The binder covered a patch of β-strands and adjoining loops on a Pseudomonas lipoprotein, a surface where hydrophobic side chains lay among charged ones.

Target sequence: MLKKMSSLFCLVLFAFALSGCGDDKGQEFVGRWTGENKTRMGKPTYVMDISKDGEVFHINLETTADIVGYGKMKKDLQRLEAKAESDSVLSMAGGLATMRLEGKVIHFDGTTYSRSK

Starting minibinder, 70 residues: NQRVIILANRMKRAIRDARYARAEGDEDILREAAEEFERQARLHRRYAENEDELEELRTLEDMMRRIMHN

This is the structural model for those sequences.
Amino acid sequence: MLKKMSSLFCLVLFAFALSGCGDDKGQEFVGRWTGENKTRMGKPTYVMDISKDGEVFHINLETTADIVGYGKMKKDLQRLEAKAESDSVLSMAGGLATMRLEGKVIHFDGTTYSRSK
Amino acid sequence: NQRVIILANRMKRAIRDARYARAEGDEDILREAAEEFERQARLHRRYAENEDELEELRTLEDMMRRIMHN
Repeated sequence: MLKKMSSLFCLVLFAFALSGCGDDKGQEFVGRWTGENKTRMGKPTYVMDISKDGEVFHINLETTADIVGYGKMKKDLQRLEAKAESDSVLSMAGGLATMRLEGKVIHFDGTTYSRSK
Repeated sequence: NQRVIILANRMKRAIRDARYARAEGDEDILREAAEEFERQARLHRRYAENEDELEELRTLEDMMRRIMHN
């Protein structure tokens, strides 16, 4: 009993120390990101604003694309929430979608994003 | 309902791909767009939580149907 409680106590202390260093998990995602997909009709463009509030990441996704199919661009605004699985992976919608940071770019849902000013 | 938002975005992308493929006569891309749309639509139906979301799905399905049978 005491040995198991001592072991659990050490694991908790170790996790607490790592948690202090892990406060910034996914912090590199925070910012404004732009993407485009030149291979699609209408050449859709995206602006993604990512902010962090505690463990939750808020994503404001602006999509400008031709939904009607006659070259008329329409702007659509959506709000998504994510959590960090690592410093380089956010997950959302119960794992239905993920966002990956590789170097200076984000890969999300078939589009590559670059940080904007 | 965040799942439905993600799935609808994927369906709209498949619709755009299908329109492009139809206009260019690219039957391989058209088929792949339709298959992708159908996969996402099945999930959308599973995760839809109210009538407004089901109506959105029906609207998207109608759009794709028009492309495929036009």

All structures and effects on binding described here were computed by a structure prediction model, not measured in the laboratory.

The binder's first helix made the contacts. Its residues Gln2 to Leu7 lay over target Leu80, Ala93, Leu96 and Ala97. Midway along, Asn9 hydrogen-bonded to target Gln78, while Arg10 and Arg13 both paired with target Asp109. Farther on, Asp17 and Tyr20 met target Arg40 and Met41. Each design was made from the best one so far, the parent.

## Design 1: Q2L+R13H

Versus the parent, Q2L+R13H was predicted to bind far worse. Binder Gln2 had hydrogen-bonded to the backbone of target Glu81, which a leucine side chain cannot do, and a mostly neutral histidine would hardly replace Arg13's salt bridge. The binder could not be placed reliably, so the cause stayed unresolved.

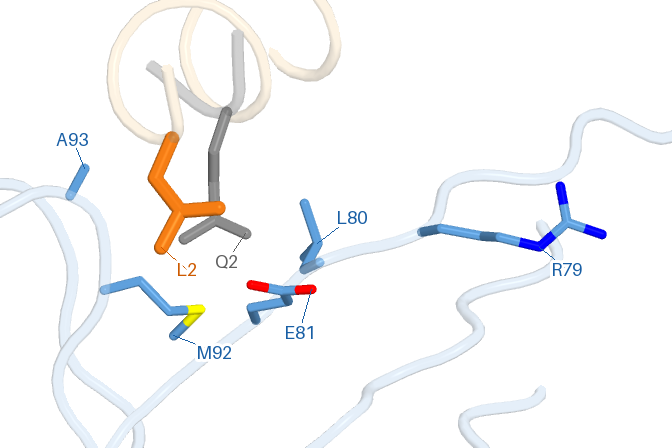
Q2L near target Leu80, Glu81 and Ala93, with the old side chain gray, the new one orange and target residues blue. The close-ups each come from a single predicted structure, whose polar contacts are dashed; the text goes by what most predictions agree on, which may be fewer bonds.

## Design 2: R13Q+R16I

R13Q+R16I left the binder's modelled hold tighter. Binder residue 13 gave up target Asp109 to lie against Arg40 and hydrogen-bond to the Met41 backbone, while residue 16 moved from target Ala65 to the hydrophobic Met41 and Ile67. Binder Asp17 also gained a bond to the Met41 backbone. Shedding positive charge near Arg40 may have helped, as may the new packing. This became the parent.

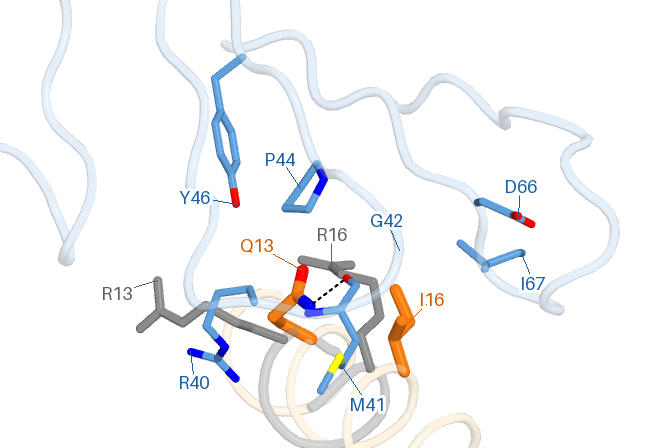
R13Q+R16I among target Arg40, Met41, Tyr46 and Ile67.

## Design 3: R10F+I16F

For R10F+I16F, predicted binding deteriorated sharply. Binder Arg10 had bonded to target Asp109 and the Leu96 backbone, and phenylalanine can do neither. The other ring may have crowded target Met41 and Ile67, where Ile16 had fitted, but no dependable model of the complex emerged to show it.

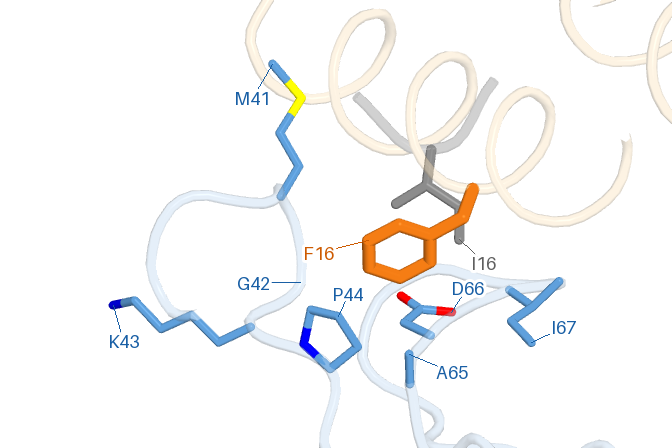
I16F beside target Met41, Pro44, Ala65 and Ile67.

## Design 4: I5S+Y20A

With I5S+Y20A, computed binding fell below the parent's. Binder Ser5 traded isoleucine's packing against target Gln78 and Leu80 for a backbone hydrogen bond to Gln78. Binder Tyr20 had touched target Met41, Gly42 and Gly69 and hydrogen-bonded to Asp66, whereas alanine reached only Met41. Binder Gln13 and Asp17 also released the Met41 backbone, suggesting a looser grip on the loops.

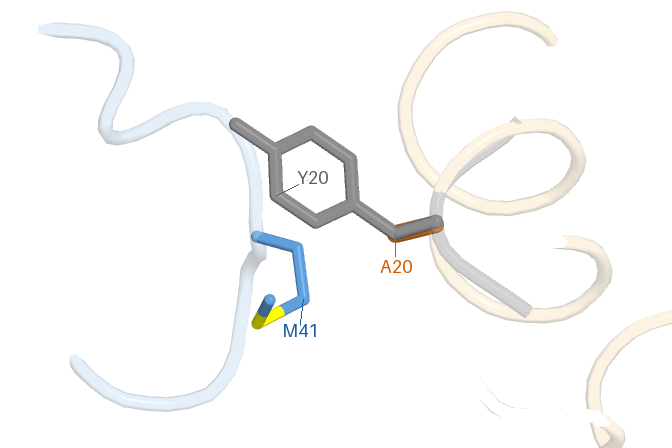
Y20A beside target Met41, with the old binder laid onto the new pose.

## Design 5: I5S+Y20K

I5S+Y20K was expected to make a far poorer binder than the parent. Binder Ser5 behaved as before, but Lys20 only grazed target Thr39 and Met41. The binder shifted, and its Asn9 and Gln13 lost their hydrogen bonds. Lysine thus fared worse than alanine in the same background, perhaps because its charge was unwelcome near target Arg40 and Lys43.

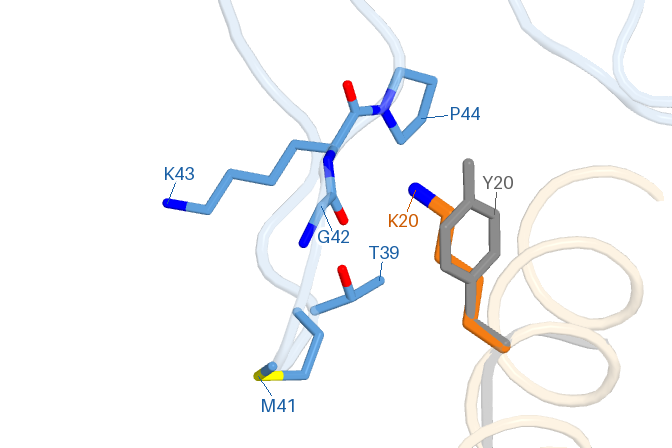
Y20K near target Thr39, Met41 and Lys43, with the old binder laid onto the new pose.

## Design 6: I5S+R19G

I5S+R19G was strongly unfavorable in the prediction. Binder Ser5 again replaced packing with a backbone bond. Binder Arg19 had hydrogen-bonded to the backbone of target Ile67, while glycine merely brushed Val68. The neighboring Tyr20 lost its bonds to target Asp66, so contacts may have weakened at two points along the helix at once.

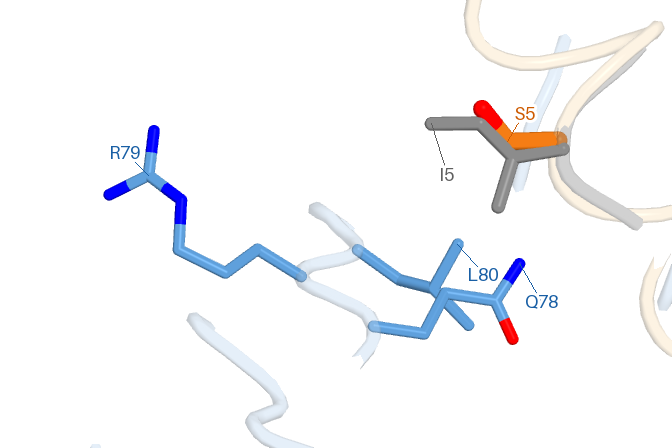
I5S against target Gln78, Arg79 and Leu80.

## Design 7: Q2R+I16T

Versus the parent, Q2R+I16T was modelled as binding far worse. No trustworthy placement was found, leaving only inference. Binder Arg2 would bring like charge near target Arg79, and Thr16 would offer target Met41 and Ile67 less hydrophobic surface than isoleucine had.

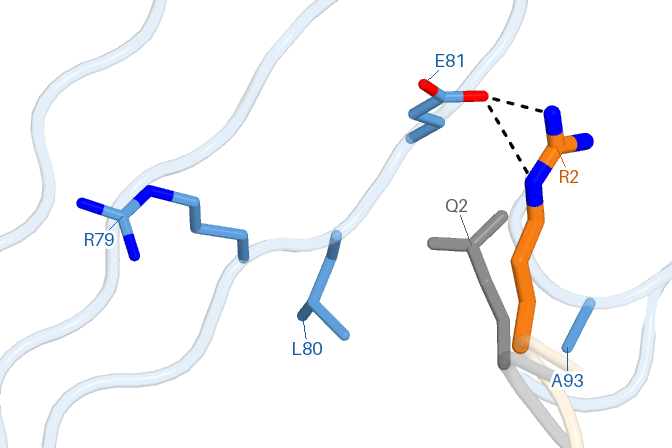
Q2R near target Arg79, Leu80 and Glu81.

## Design 8: R3W+N9Q

R3W+N9Q left the predicted hold looser. Binder Trp3 rested on target Ala93 and Leu96, just as arginine had. Gln9, one methylene longer than asparagine, lost the hydrogen bond to target Gln78 and only skimmed it, Leu61 and Thr63. Binder Tyr20 also lost its bond to the target's Asp66 backbone. Either loss could have mattered.

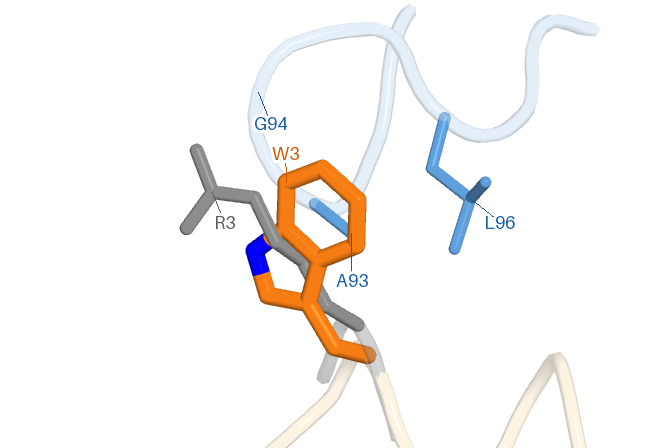
R3W over target Ala93, Gly94 and Leu96.

## Design 9: I16V+R19H

For I16V+R19H, computed binding deteriorated greatly. The shorter binder Val16 lost target Ile67 and scarcely reached Met41, and His19 made no lasting contact in place of arginine's backbone bond. Binder Tyr20 again let go of target Asp66, consistent with this stretch of helix losing support from the loops.

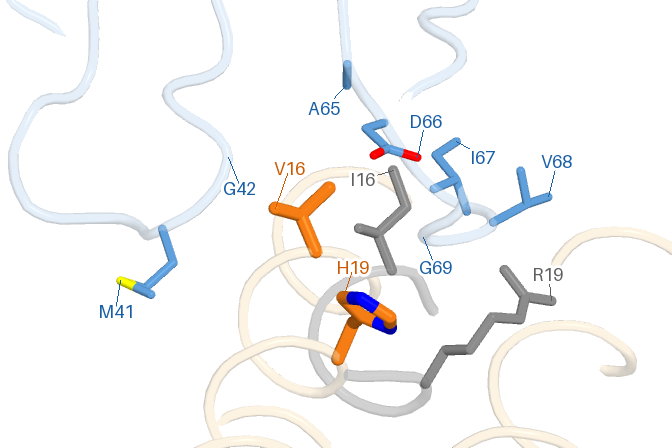
I16V+R19H near target Met41, Asp66, Ile67 and Val68.

## Design 10: N9Y+R19G

With N9Y+R19G, predicted binding improved over the parent. Where binder Asn9 had only bonded to target Gln78, tyrosine spread across Tyr46, Leu61, Gln78 and Asp109. Binder Gln13 switched its hydrogen bond from target Met41 to Tyr46. Gly19 again made little contact and Ile16 lost its earlier packing, so the ring's coverage of the strands seemed the likelier benefit, though it was not tested alone. Both changes were carried forward.

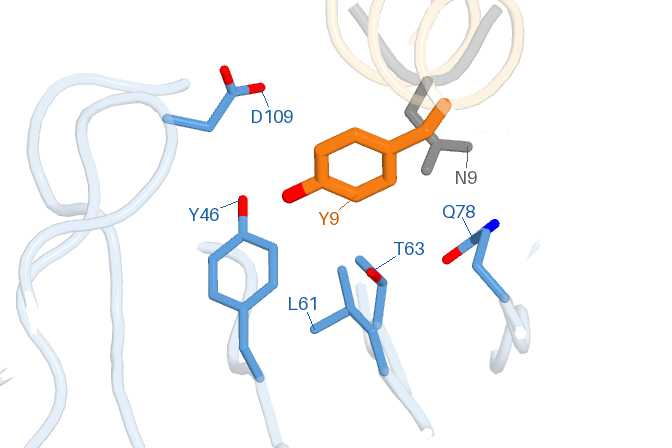
N9Y among target Tyr46, Leu61, Gln78 and Asp109.

## Design 11: I16L+D17L

I16L+D17L was expected to bind about on par with the new parent. Binder residue 16 moved from target Met73 onto Pro44, Ala65 and Ile67, a suitably nonpolar setting for leucine. Leu17 forfeited aspartate's salt bridge to target Arg40 and its contacts with Met41. Gain and loss may have cancelled, and the parent stayed.

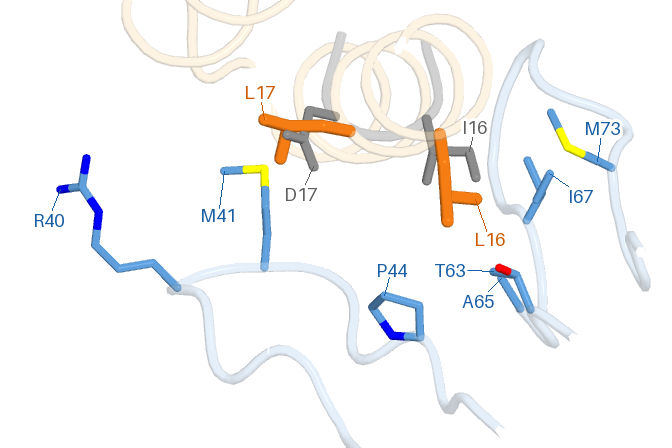
I16L+D17L near target Arg40, Met41, Pro44, Ala65 and Ile67.

## Design 12: A23V+R66I

A23V+R66I had essentially no effect on modelled binding. Neither binder position had been in steady contact. Val23 now brushed target Val68, and Ile66, on the third helix, lay against target Tyr70. These contacts were perhaps too peripheral to matter, and neither change was kept.

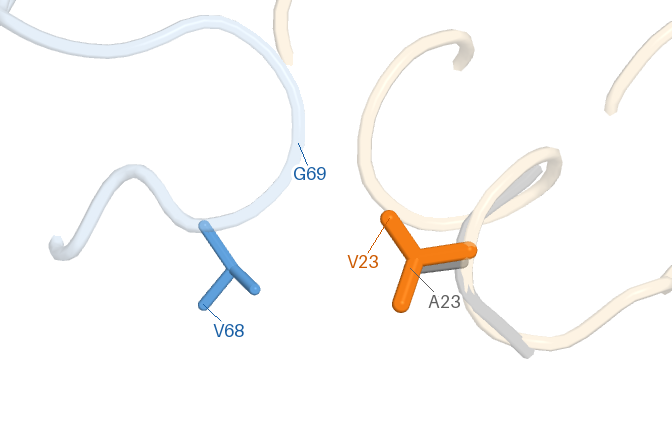
A23V beside target Val68 and Gly69.

## Design 13: I6Y+Y20A

Versus the parent, I6Y+Y20A was predicted to bind about equally well. Binder Tyr6 stayed on target Leu96, Ala97 and Phe108, exchanged Leu80 for Ala93, and hydrogen-bonded to Asp109. Ala20 again retained only target Met41. Either the new tyrosine offset the loss of the old, or Tyr20 mattered less in this parent. The pair was not retained.

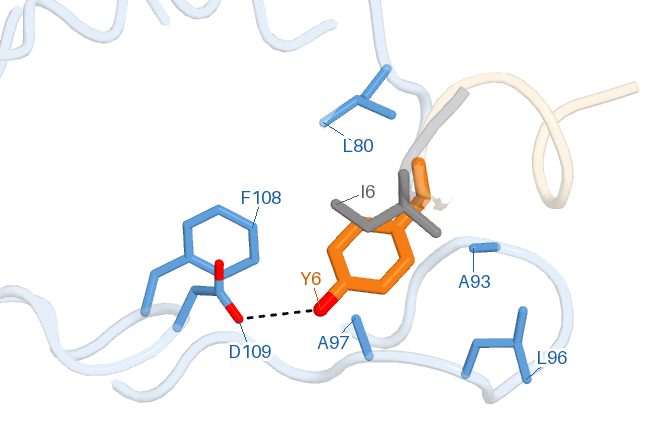
I6Y among target Leu96, Ala97, Phe108 and Asp109.

## Design 14: I5S+I6L

I5S+I6L left the computed hold tighter. Binder Leu6 also exchanged target Leu80 for Ala93 while keeping Leu96, Ala97 and Phe108, and Ser5 swapped packing for its backbone bond to Gln78. Binder Tyr9 moved from target Tyr46 to Phe108, and binder Lys12 and Gln13 gained hydrogen bonds to target Gln78 and Thr63, respectively. The pair may have let the helix settle better on the strands. Since I5S had appeared in three poorer designs, its value probably depended on context. This became the parent.

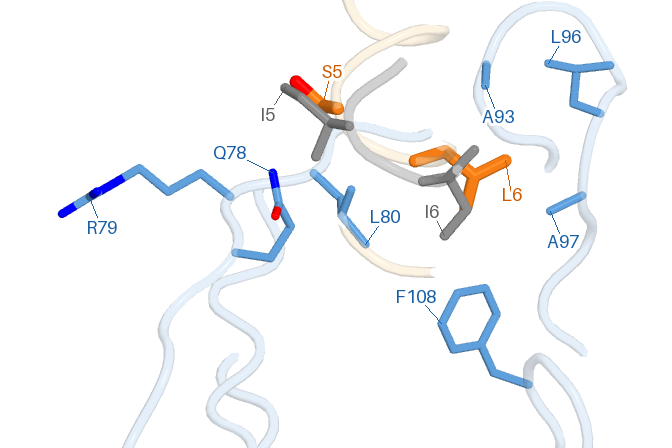
I5S+I6L against target Gln78, Leu80, Ala93, Leu96 and Phe108.

## Design 15: Q2W+R3T

For Q2W+R3T, predicted binding persisted about unchanged. Binder Trp2 lay along target Arg79, Leu80 and Glu81, bonding to Glu81 in place of glutamine's bond to its backbone. The shorter Thr3 kept target Ala93 but lost Leu96. The exchange looked roughly even, and the parent stayed.

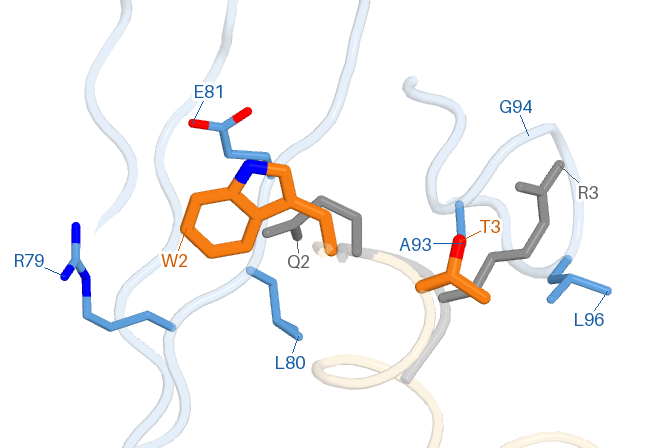
Q2W+R3T near target Arg79, Glu81, Ala93 and Leu96.

## Design 16: K12G+Q13R

With K12G+Q13R, modelled binding fell far below the parent's. Glycine removed binder Lys12's salt bridge to target Asp76 and hydrogen bond to Gln78, and may have destabilized the helix. Arg13 regained target Asp109, but gave up glutamine's bonds to Tyr46 and Thr63 and sat near the like-charged target Arg40. Either change could have been costly.

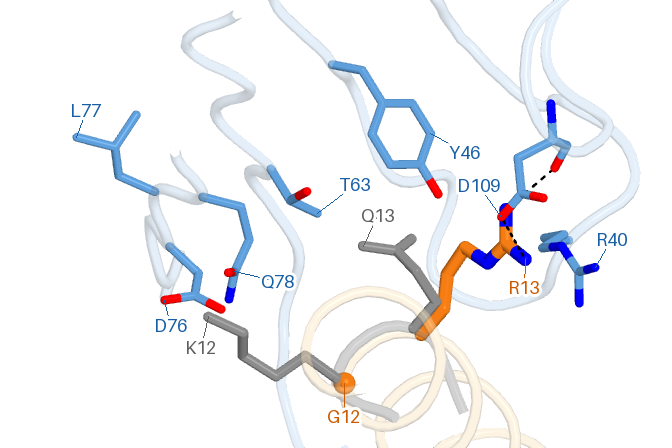
K12G+Q13R among target Arg40, Tyr46, Asp76, Gln78 and Asp109.

## What the target favored

The best overall was design 14, carrying I5S+I6L+N9Y+R13Q+R16I+R19G. It was predicted to bind far better than the start, with a confidently modelled interface.

Final sequence: NQRVSLLAYRMKQAIIDAGYARAEGDEDILREAAEEFERQARLHRRYAENEDELEELRTLEDMMRRIMHN

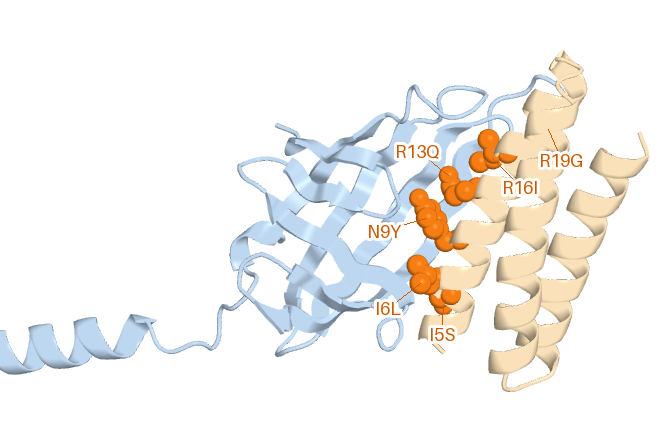
The whole final complex, with the target pale blue, the binder pale orange and side chains that differ from the start as orange spheres.

The predictions favored a helix with a hydrophobic residue at binder position 6, against target Leu96, Ala97 and Phe108, and a tyrosine at 9, over Leu61 and Gln78. Around these they favored matched polar groups on the binder: Arg10 for target Asp109, Lys12 for Asp76, and a neutral Gln13 for Tyr46 and Thr63. Toward the loops, binder position 16 suited isoleucine or leucine, while Asp17 and Tyr20 made specific contacts but were replaceable alongside other changes. Position 2 accepted glutamine or tryptophan, both able to bond to target Glu81.

The predictions disfavored designs that removed the binder's positive charge at 10 or 12, added one at 13 or 20 near the target's Arg40 loop, or placed phenylalanine, threonine or valine at 16. Because changes always came in pairs, these preferences for single positions remained inferences.